Side-chain substitutions in a minibinder for an Actinomycetes DUF3263 protein

The target is a DUF3263 domain-containing protein from Actinomycetes.

Target sequence: MDALFNRWAPRDYLDIDAILASGRYTREQLLTIAAEHNPGFDRGMFAESLFYLRRIPDRDFTPYEVTTDAVAAMRLRFADWEQQLTN

Starting binder sequence: SLALAIANEQMQLLILRVVVRRVLRHMNGGKDEEIDEELKEDKEEMKEILKEFPELYEKYKNFIDAILSDN

The predicted pose of the binder on its target:
């Protein structure tokens, strides 16, 4: 898709994933913080954003020097999270 | 249309960017001059998308209203 319009999107997913991997916040704690700091925050809209990760090709992660295996593992974690939010 | 579908994806990713940046600013104690400047740029990008595709406003109304009213 148009990488020029979404040049920062891979970083956003990596940042969220890193926050959760650190153990500082659980998924629910992170959503609570997001809602407190983002008026109009909607868990359904956020779940839709997690779904859009699948539209970002592996090559767009190249500038962030992450392995293809790391990206694949991250995709599985976000898919699980998106499923949680929609159930 | 294809153009509208692409613009919707851009808006979704922009919304995610704003959420992430505000969470990161919170983690930095609520102050981050670089993040504040990036958020200003995000707001302008949002306005440009809405200028070309105003129908997206109704879909994301609550988030857009909150962001555009925030100083």
């Amino acid at each position: 898709m148009d990488a020029l319009f979404n040049r920062w999107a891979p970083r956003d997913y990596l940042d969220i994933d890193a926050i959760l991997a650190s153990g500082r916040y659980t998924r629910e704690q992170l959503l609570t913080i997001a809602a407190e700091h983002n008026p109009g925050f909607d868990r359904g809209m956020f779940a839709e954003s997690l779904f859009y990760l699948r539209r970002i090709p592996d090559r767009d992660f190249t500038p962030y020097e992450v392995t293809t295996d790391a990206v694949a593992a991250m995709r599985l974690r976000f898919a699980d999270w998106e499923q949680q939010l929609t159930n | 249309s294809l153009a509208l579908a692409i613009a919707n994806e851009q808006m979704q990713l922009l919304i995610l960017r704003v959420v992430v940046r505000r969470v990161l600013r919170h983690m930095n104690g609520g102050k981050d001059e670089e993040i504040d400047e990036e958020l200003k740029e995000d707001k302008e990008e949002m306005k440009e998308i809405l200028k070309e595709f105003p129908e997206l406003y109704e879909k994301y109304k609550n988030f857009i209203d909150a962001i555009l009213s925030d100083n």

All structures and outcomes described here are computational predictions, and none has been confirmed by experiment.

The first candidate carries H26I/A66Y. Binder H26 lies against target I33 and hydrogen-bonds to target H37, while binder A66 touches target P39. Relative to the starting design, the pair is predicted to be highly detrimental to binding. No reliable binding geometry emerges, and neither substitution can be blamed alone. The starting design remains the parent, the design on which new substitutions are made.

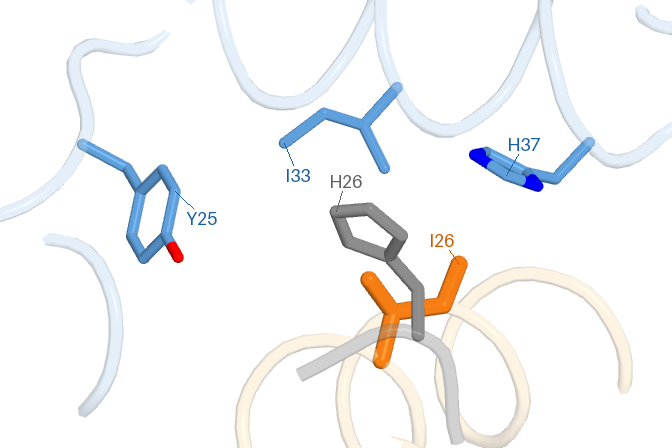
H26I beside target Y25, I33 and H37, with the old side chain gray, the new one orange and target residues blue. The close-ups each come from a single predicted structure, whose polar contacts are dashed; the text follows the consensus of the predictions, so the two can differ.

L16I alters a helix 1 leucine that contacts target Y13, F46 and S49. Following this substitution, the modelled complex is far less stable. The binder cannot be placed with confidence, suggesting that this site is sensitive to shape: isoleucine is just as large but branches nearer the backbone.

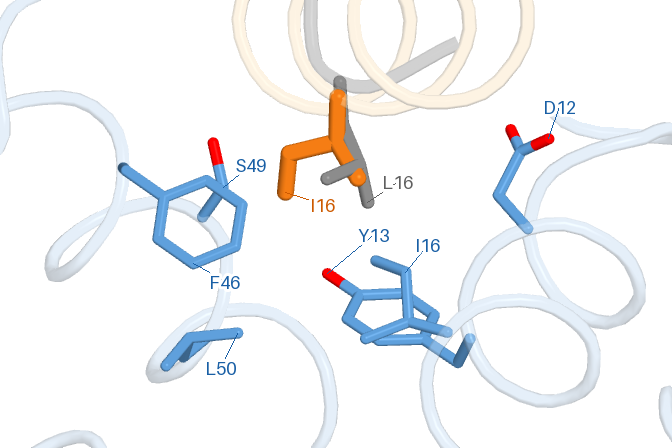
L16I, overlaid on the parent's pose, among target Y13, F46 and S49.

R17Y replaces an arginine resting against target W8 and D12. Against the parent, the computed outcome is negative for binding. Tyrosine keeps only the tryptophan contact, and probably complements the acidic aspartate less well than a positive side chain does.

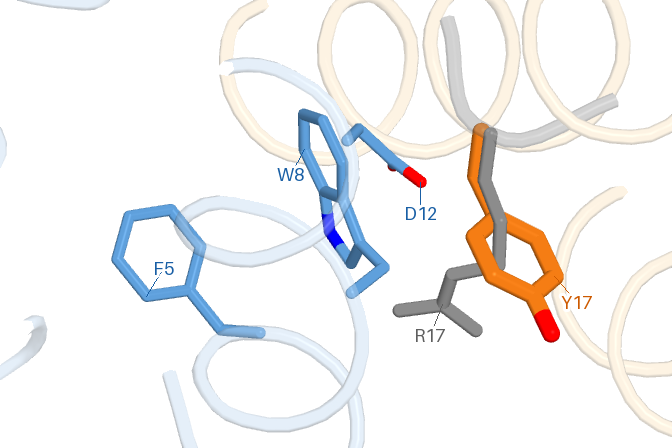
R17Y with target F5, W8 and D12.

F63L changes a helix 3 residue that touches target M45. The predicted verdict is destabilizing. Leucine reaches target N38, G40, F41 and M45, so its contacts do not readily explain the decline.

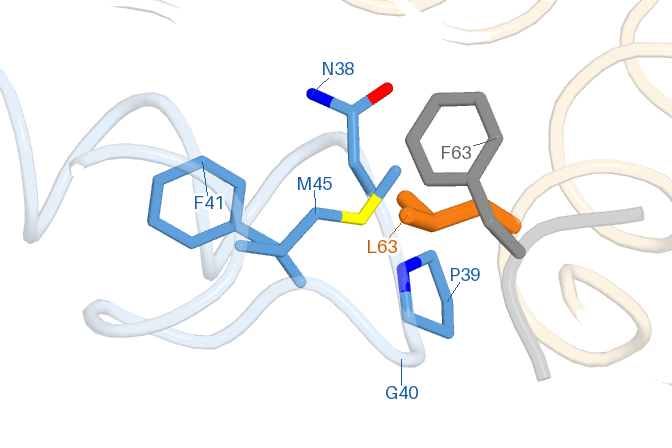
F63L with target N38, G40, F41 and M45.

Y60N/F63N exchanges two aromatic neighbours of target M45 for asparagines. Introducing the pair brings a steep decline in predicted binding. The binder's position becomes uncertain, plausibly because short polar groups cannot cover the methionine as the rings do.

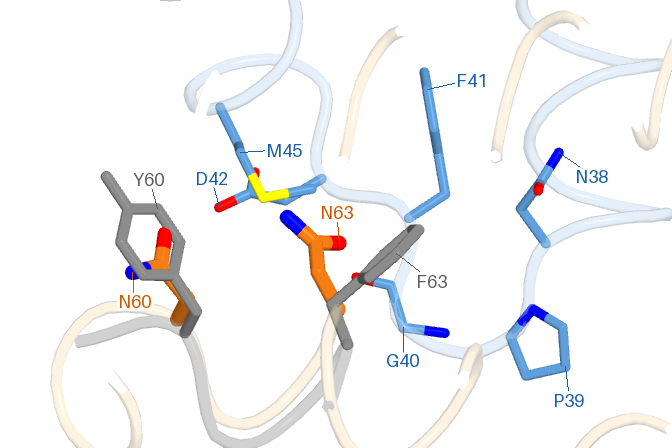
Y60N/F63N, overlaid on the parent's pose, near target G40, F41 and M45.

In Q12A/R17K, the original glutamine hydrogen-bonds to target E48 and touches target Y52, while the arginine meets target W8 and D12. The expected result is a loss in affinity. Alanine retains the tyrosine contact and its backbone bonds to target S49; lysine touches target F5 and forms a salt bridge with target D12. These reasonable contacts leave the cause unresolved.

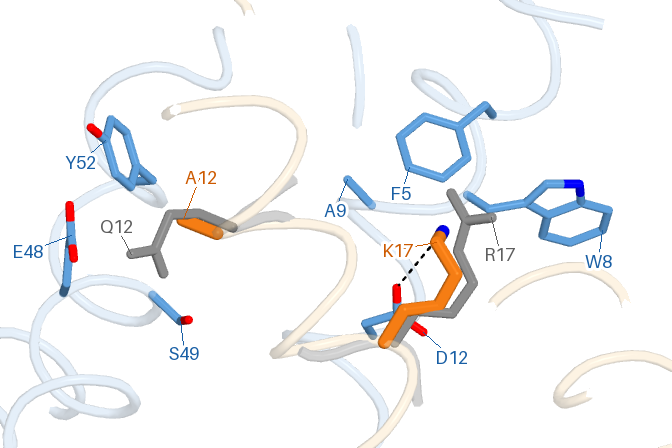
Q12A/R17K with target F5, D12, E48, S49 and Y52.

R22L replaces a helix 1 arginine lying against target H37 and N38. It is predicted to be highly beneficial for binding, and this candidate becomes the parent. Leucine keeps the histidine contact, and farther along the helix binder N8 gains a hydrogen bond to target E48. A compact nonpolar group may suit the histidine ring better than a long charged one.

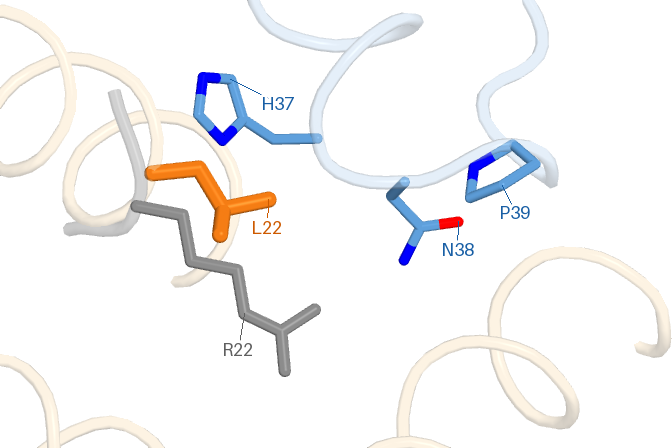
R22L with target H37, N38 and P39.

Y60R puts a charge in place of a tyrosine that contacts target M45. The modelled complex is about equally stable, and the parent is retained. Arginine touches target P39 in a different binding pose, so the tie says little about its fit in the original arrangement.

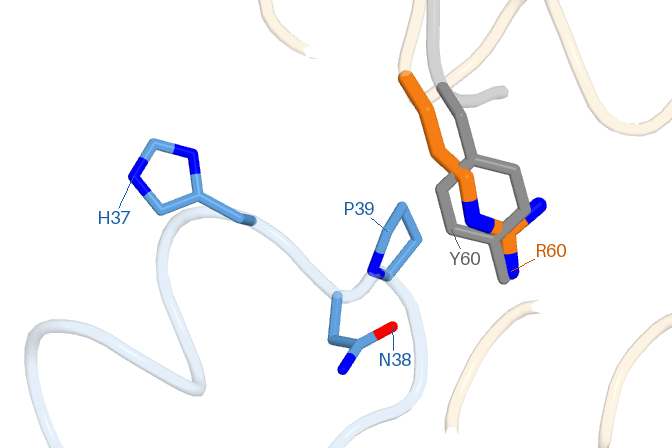
Y60R near target H37, N38 and P39, with the parent overlaid on the new pose.

E9R/L24F alters a glutamate that touches target Y52 and forms a salt bridge with target R55, and a leucine that grazes target D15 and I19. The computed outcome is strongly negative for binding. The binder shifts, with arginine pairing with target E48 and phenylalanine resting on target D15 and I19. Repulsion from target R55 is plausible, although the two effects are not separated.

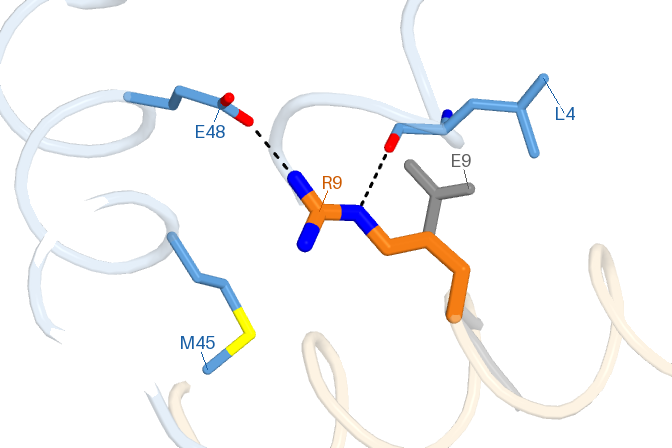
E9R near target L4, M45 and E48, with the parent overlaid on the new pose.

E9D/L22K shortens the partner of target R55 and replaces the leucine beside target H37. The change is predicted to destabilize binding. Aspartate preserves the salt bridge, and lysine hydrogen-bonds to target H37 and N38, but binder N8 loses its bonds to target E48 and Y52. Either the shorter reach or the restored positive charge could be responsible.

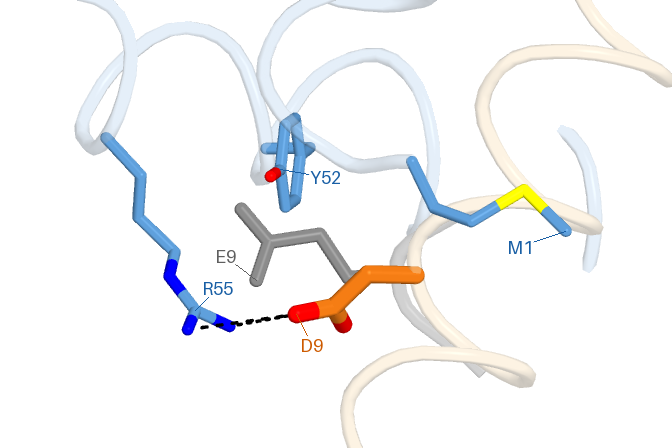
E9D with target M1, Y52 and R55.

L22A/F63I trims the leucine on target H37 and the phenylalanine that, in this parent, contacts target N38, G40, F41 and M45. Together they produce a sharp decline in predicted binding. No dependable pose results, perhaps because two nonpolar contacts shrink at once.

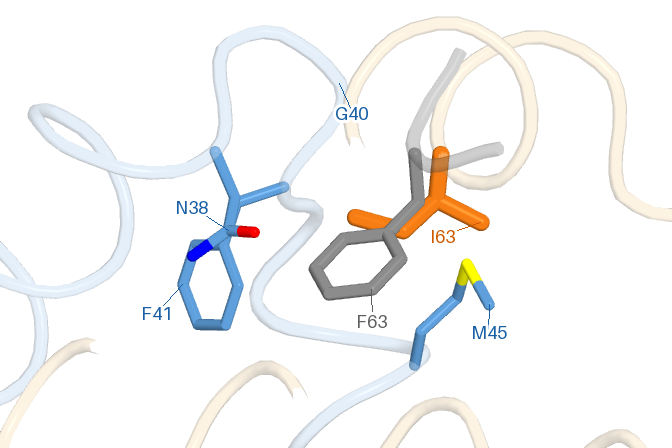
F63I with target N38, G40, F41 and M45.

M27E replaces a methionine nestled against target I19, R24 and Y25. A large loss in affinity is expected. Glutamate forms a salt bridge with target R24 but leaves target I19, and the binder shifts. The charge pair apparently cannot compensate for lost hydrophobic packing.

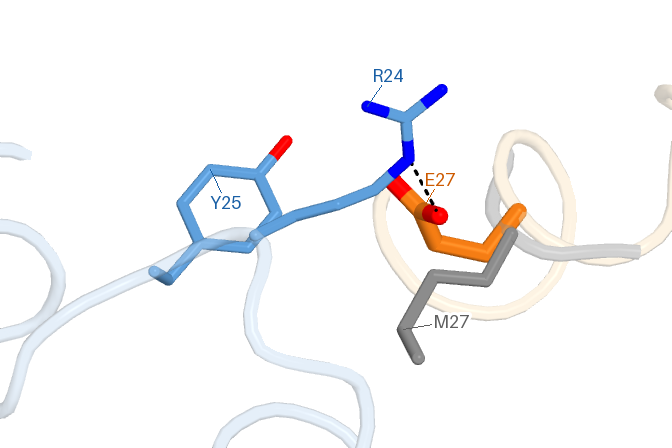
M27E near target R24 and Y25, with the parent overlaid on the new pose.

M27Y offers an aromatic ring to the same target residues, I19, R24 and Y25. Relative to the parent, it is predicted to be detrimental to binding. Tyrosine also loses target I19, and binder R17 loses a salt bridge with target D12. The rigid ring may be unable to reach where methionine does.

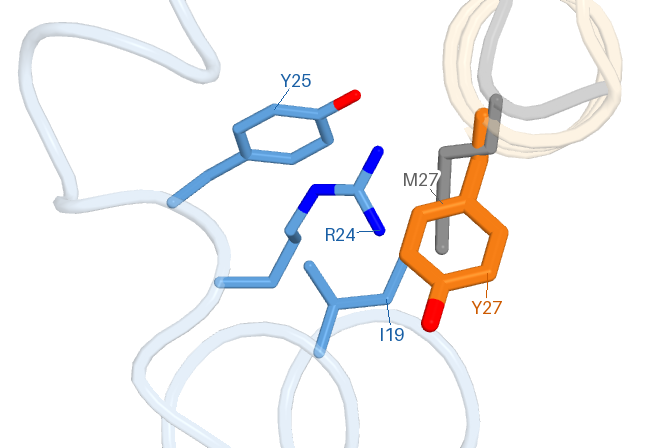
M27Y with target I19, R24 and Y25.

E45W changes a helix 2 glutamate that has no persistent contact with the target. The resulting complex is modelled as about equally stable, and the substitution is not kept. Tryptophan reaches target L4 and F5, but this apparently peripheral contact adds little.

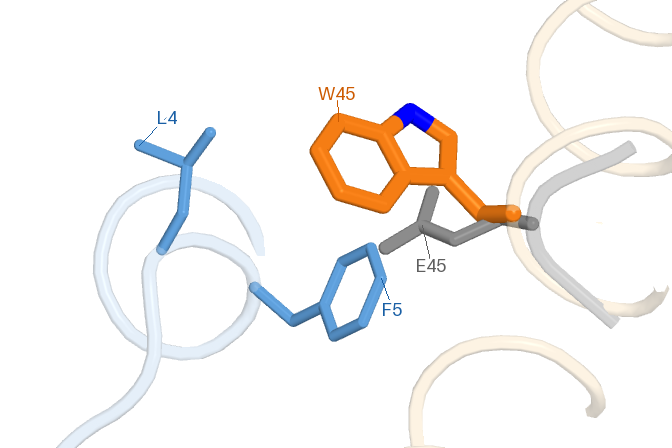
E45W with target L4 and F5.

M27L makes an aliphatic exchange at the methionine touching target I19, R24 and Y25. The computed outcome is essentially flat for binding, and the parent stands. Leucine keeps the same partners, albeit in a different pose, consistent with a preference for nonpolar contact with target I19.

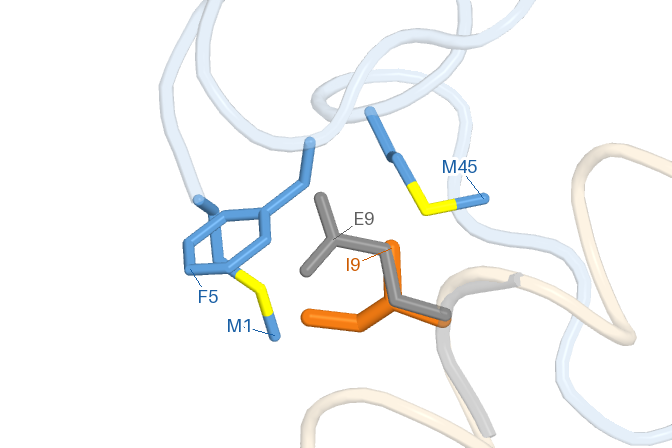
M27L near target I19, R24 and Y25, with the parent overlaid on the new pose.

E9I removes the acid that meets target Y52 and R55. The predicted verdict is strongly destabilizing. Isoleucine instead touches target F5 as the binder shifts, and binder N8 and Q12 lose their hydrogen bonds to target E48. The salt bridge probably helps hold helix 1 in register.

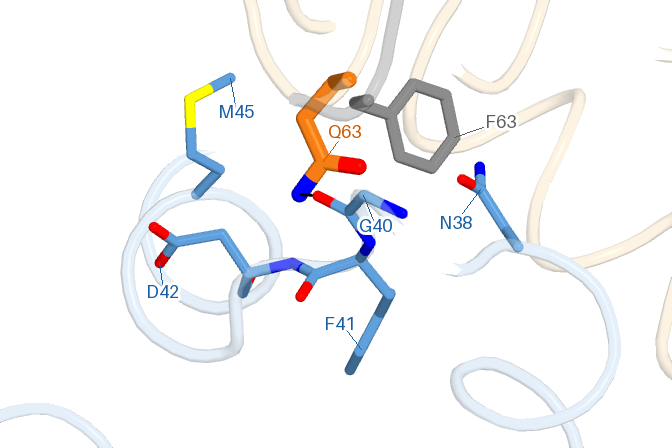
E9I near target M1, F5 and M45, with the parent overlaid on the new pose.

F63Q places an amide where the ring contacts target N38, G40, F41 and M45. Introducing it gives a large decline in predicted binding. Glutamine hydrogen-bonds to the backbone of target G40 and still touches target M45, but loses the other partners. A broad nonpolar face seems to serve better here than the new bond.

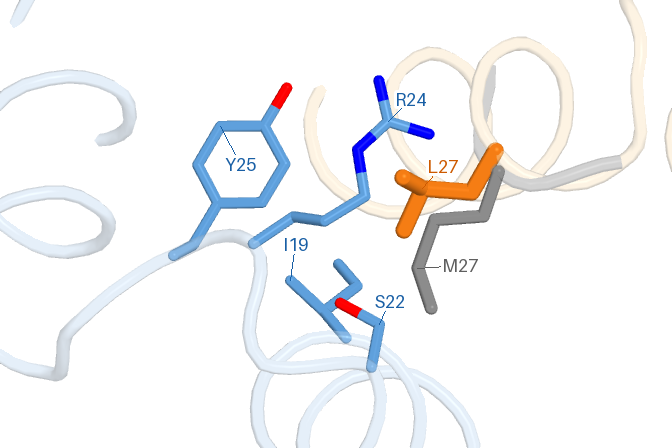
F63Q with target N38, G40, F41 and M45.

M27 and the rest of the binder stay as in the parent for Q12A, which truncates a glutamine bonded to target E48 and S49 and touching target Y52. A gain in affinity is expected, and this candidate becomes the parent. Alanine keeps the backbone bond to target S49 and the tyrosine contact, and may fit more easily while favoring the helix. This points to R17K in the earlier Q12A/R17K decline, though that parent was different.

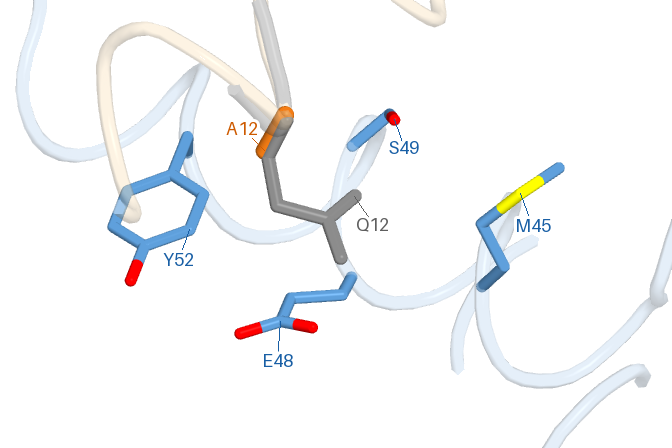
Q12A with target M45, E48, S49 and Y52.

V23I/I67F enlarges a helix 1 valine touching target L30 and a helix 3 isoleucine that only brushes target N38. The pair is predicted to be beneficial for binding and is carried forward. Both positions keep the same partners, so the contacts do not explain the gain, and neither substitution can be credited alone.

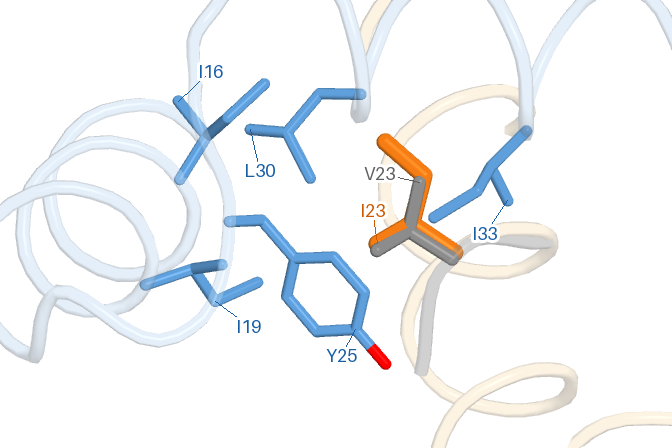
V23I with target I16, I19, Y25, L30 and I33.

The best design overall carries Q12A/R22L/V23I/I67F and is predicted to bind far better than the starting design.

Final binder sequence: SLALAIANEQMALLILRVVVRLILRHMNGGKDEEIDEELKEDKEEMKEILKEFPELYEKYKNFIDAFLSDN

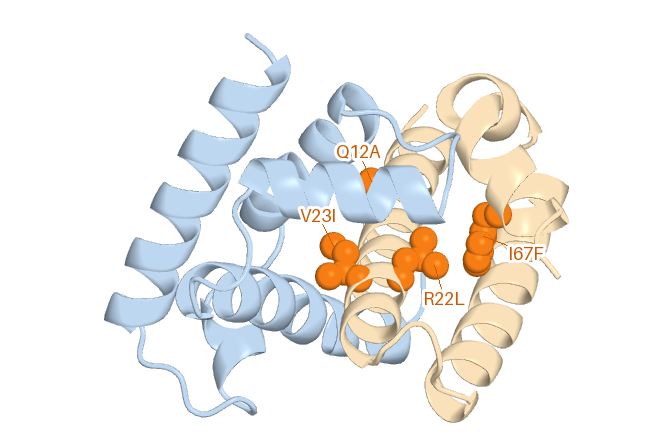
The final complex, with the target pale blue, the binder pale orange and the Q12A/R22L/V23I/I67F side chains as orange spheres.

The predictions favor a largely nonpolar face on binder helix 1, positioned by a few polar groups. Along that helix they prefer glutamate at position 9 for target R55, a small alanine at 12 beside target Y52, leucine at 16 against target Y13 and F46, and arginine at 17 near target D12. Leucine suits binder position 22 against target H37, and methionine, or possibly leucine, suits 27 against target I19. On helix 3, phenylalanine is favored at 63, over target G40 and M45. Support for binder H26, I23 and F67 comes only from paired substitutions.

The predictions disfavor removing the acid at binder position 9, isoleucine at 16, tyrosine at 17, a positive charge at 22, an acidic or aromatic group at 27, and smaller or polar residues at 63. At the nonpolar sites, they favor preserving a well-shaped hydrophobic contact over trading it for a hydrogen bond or salt bridge.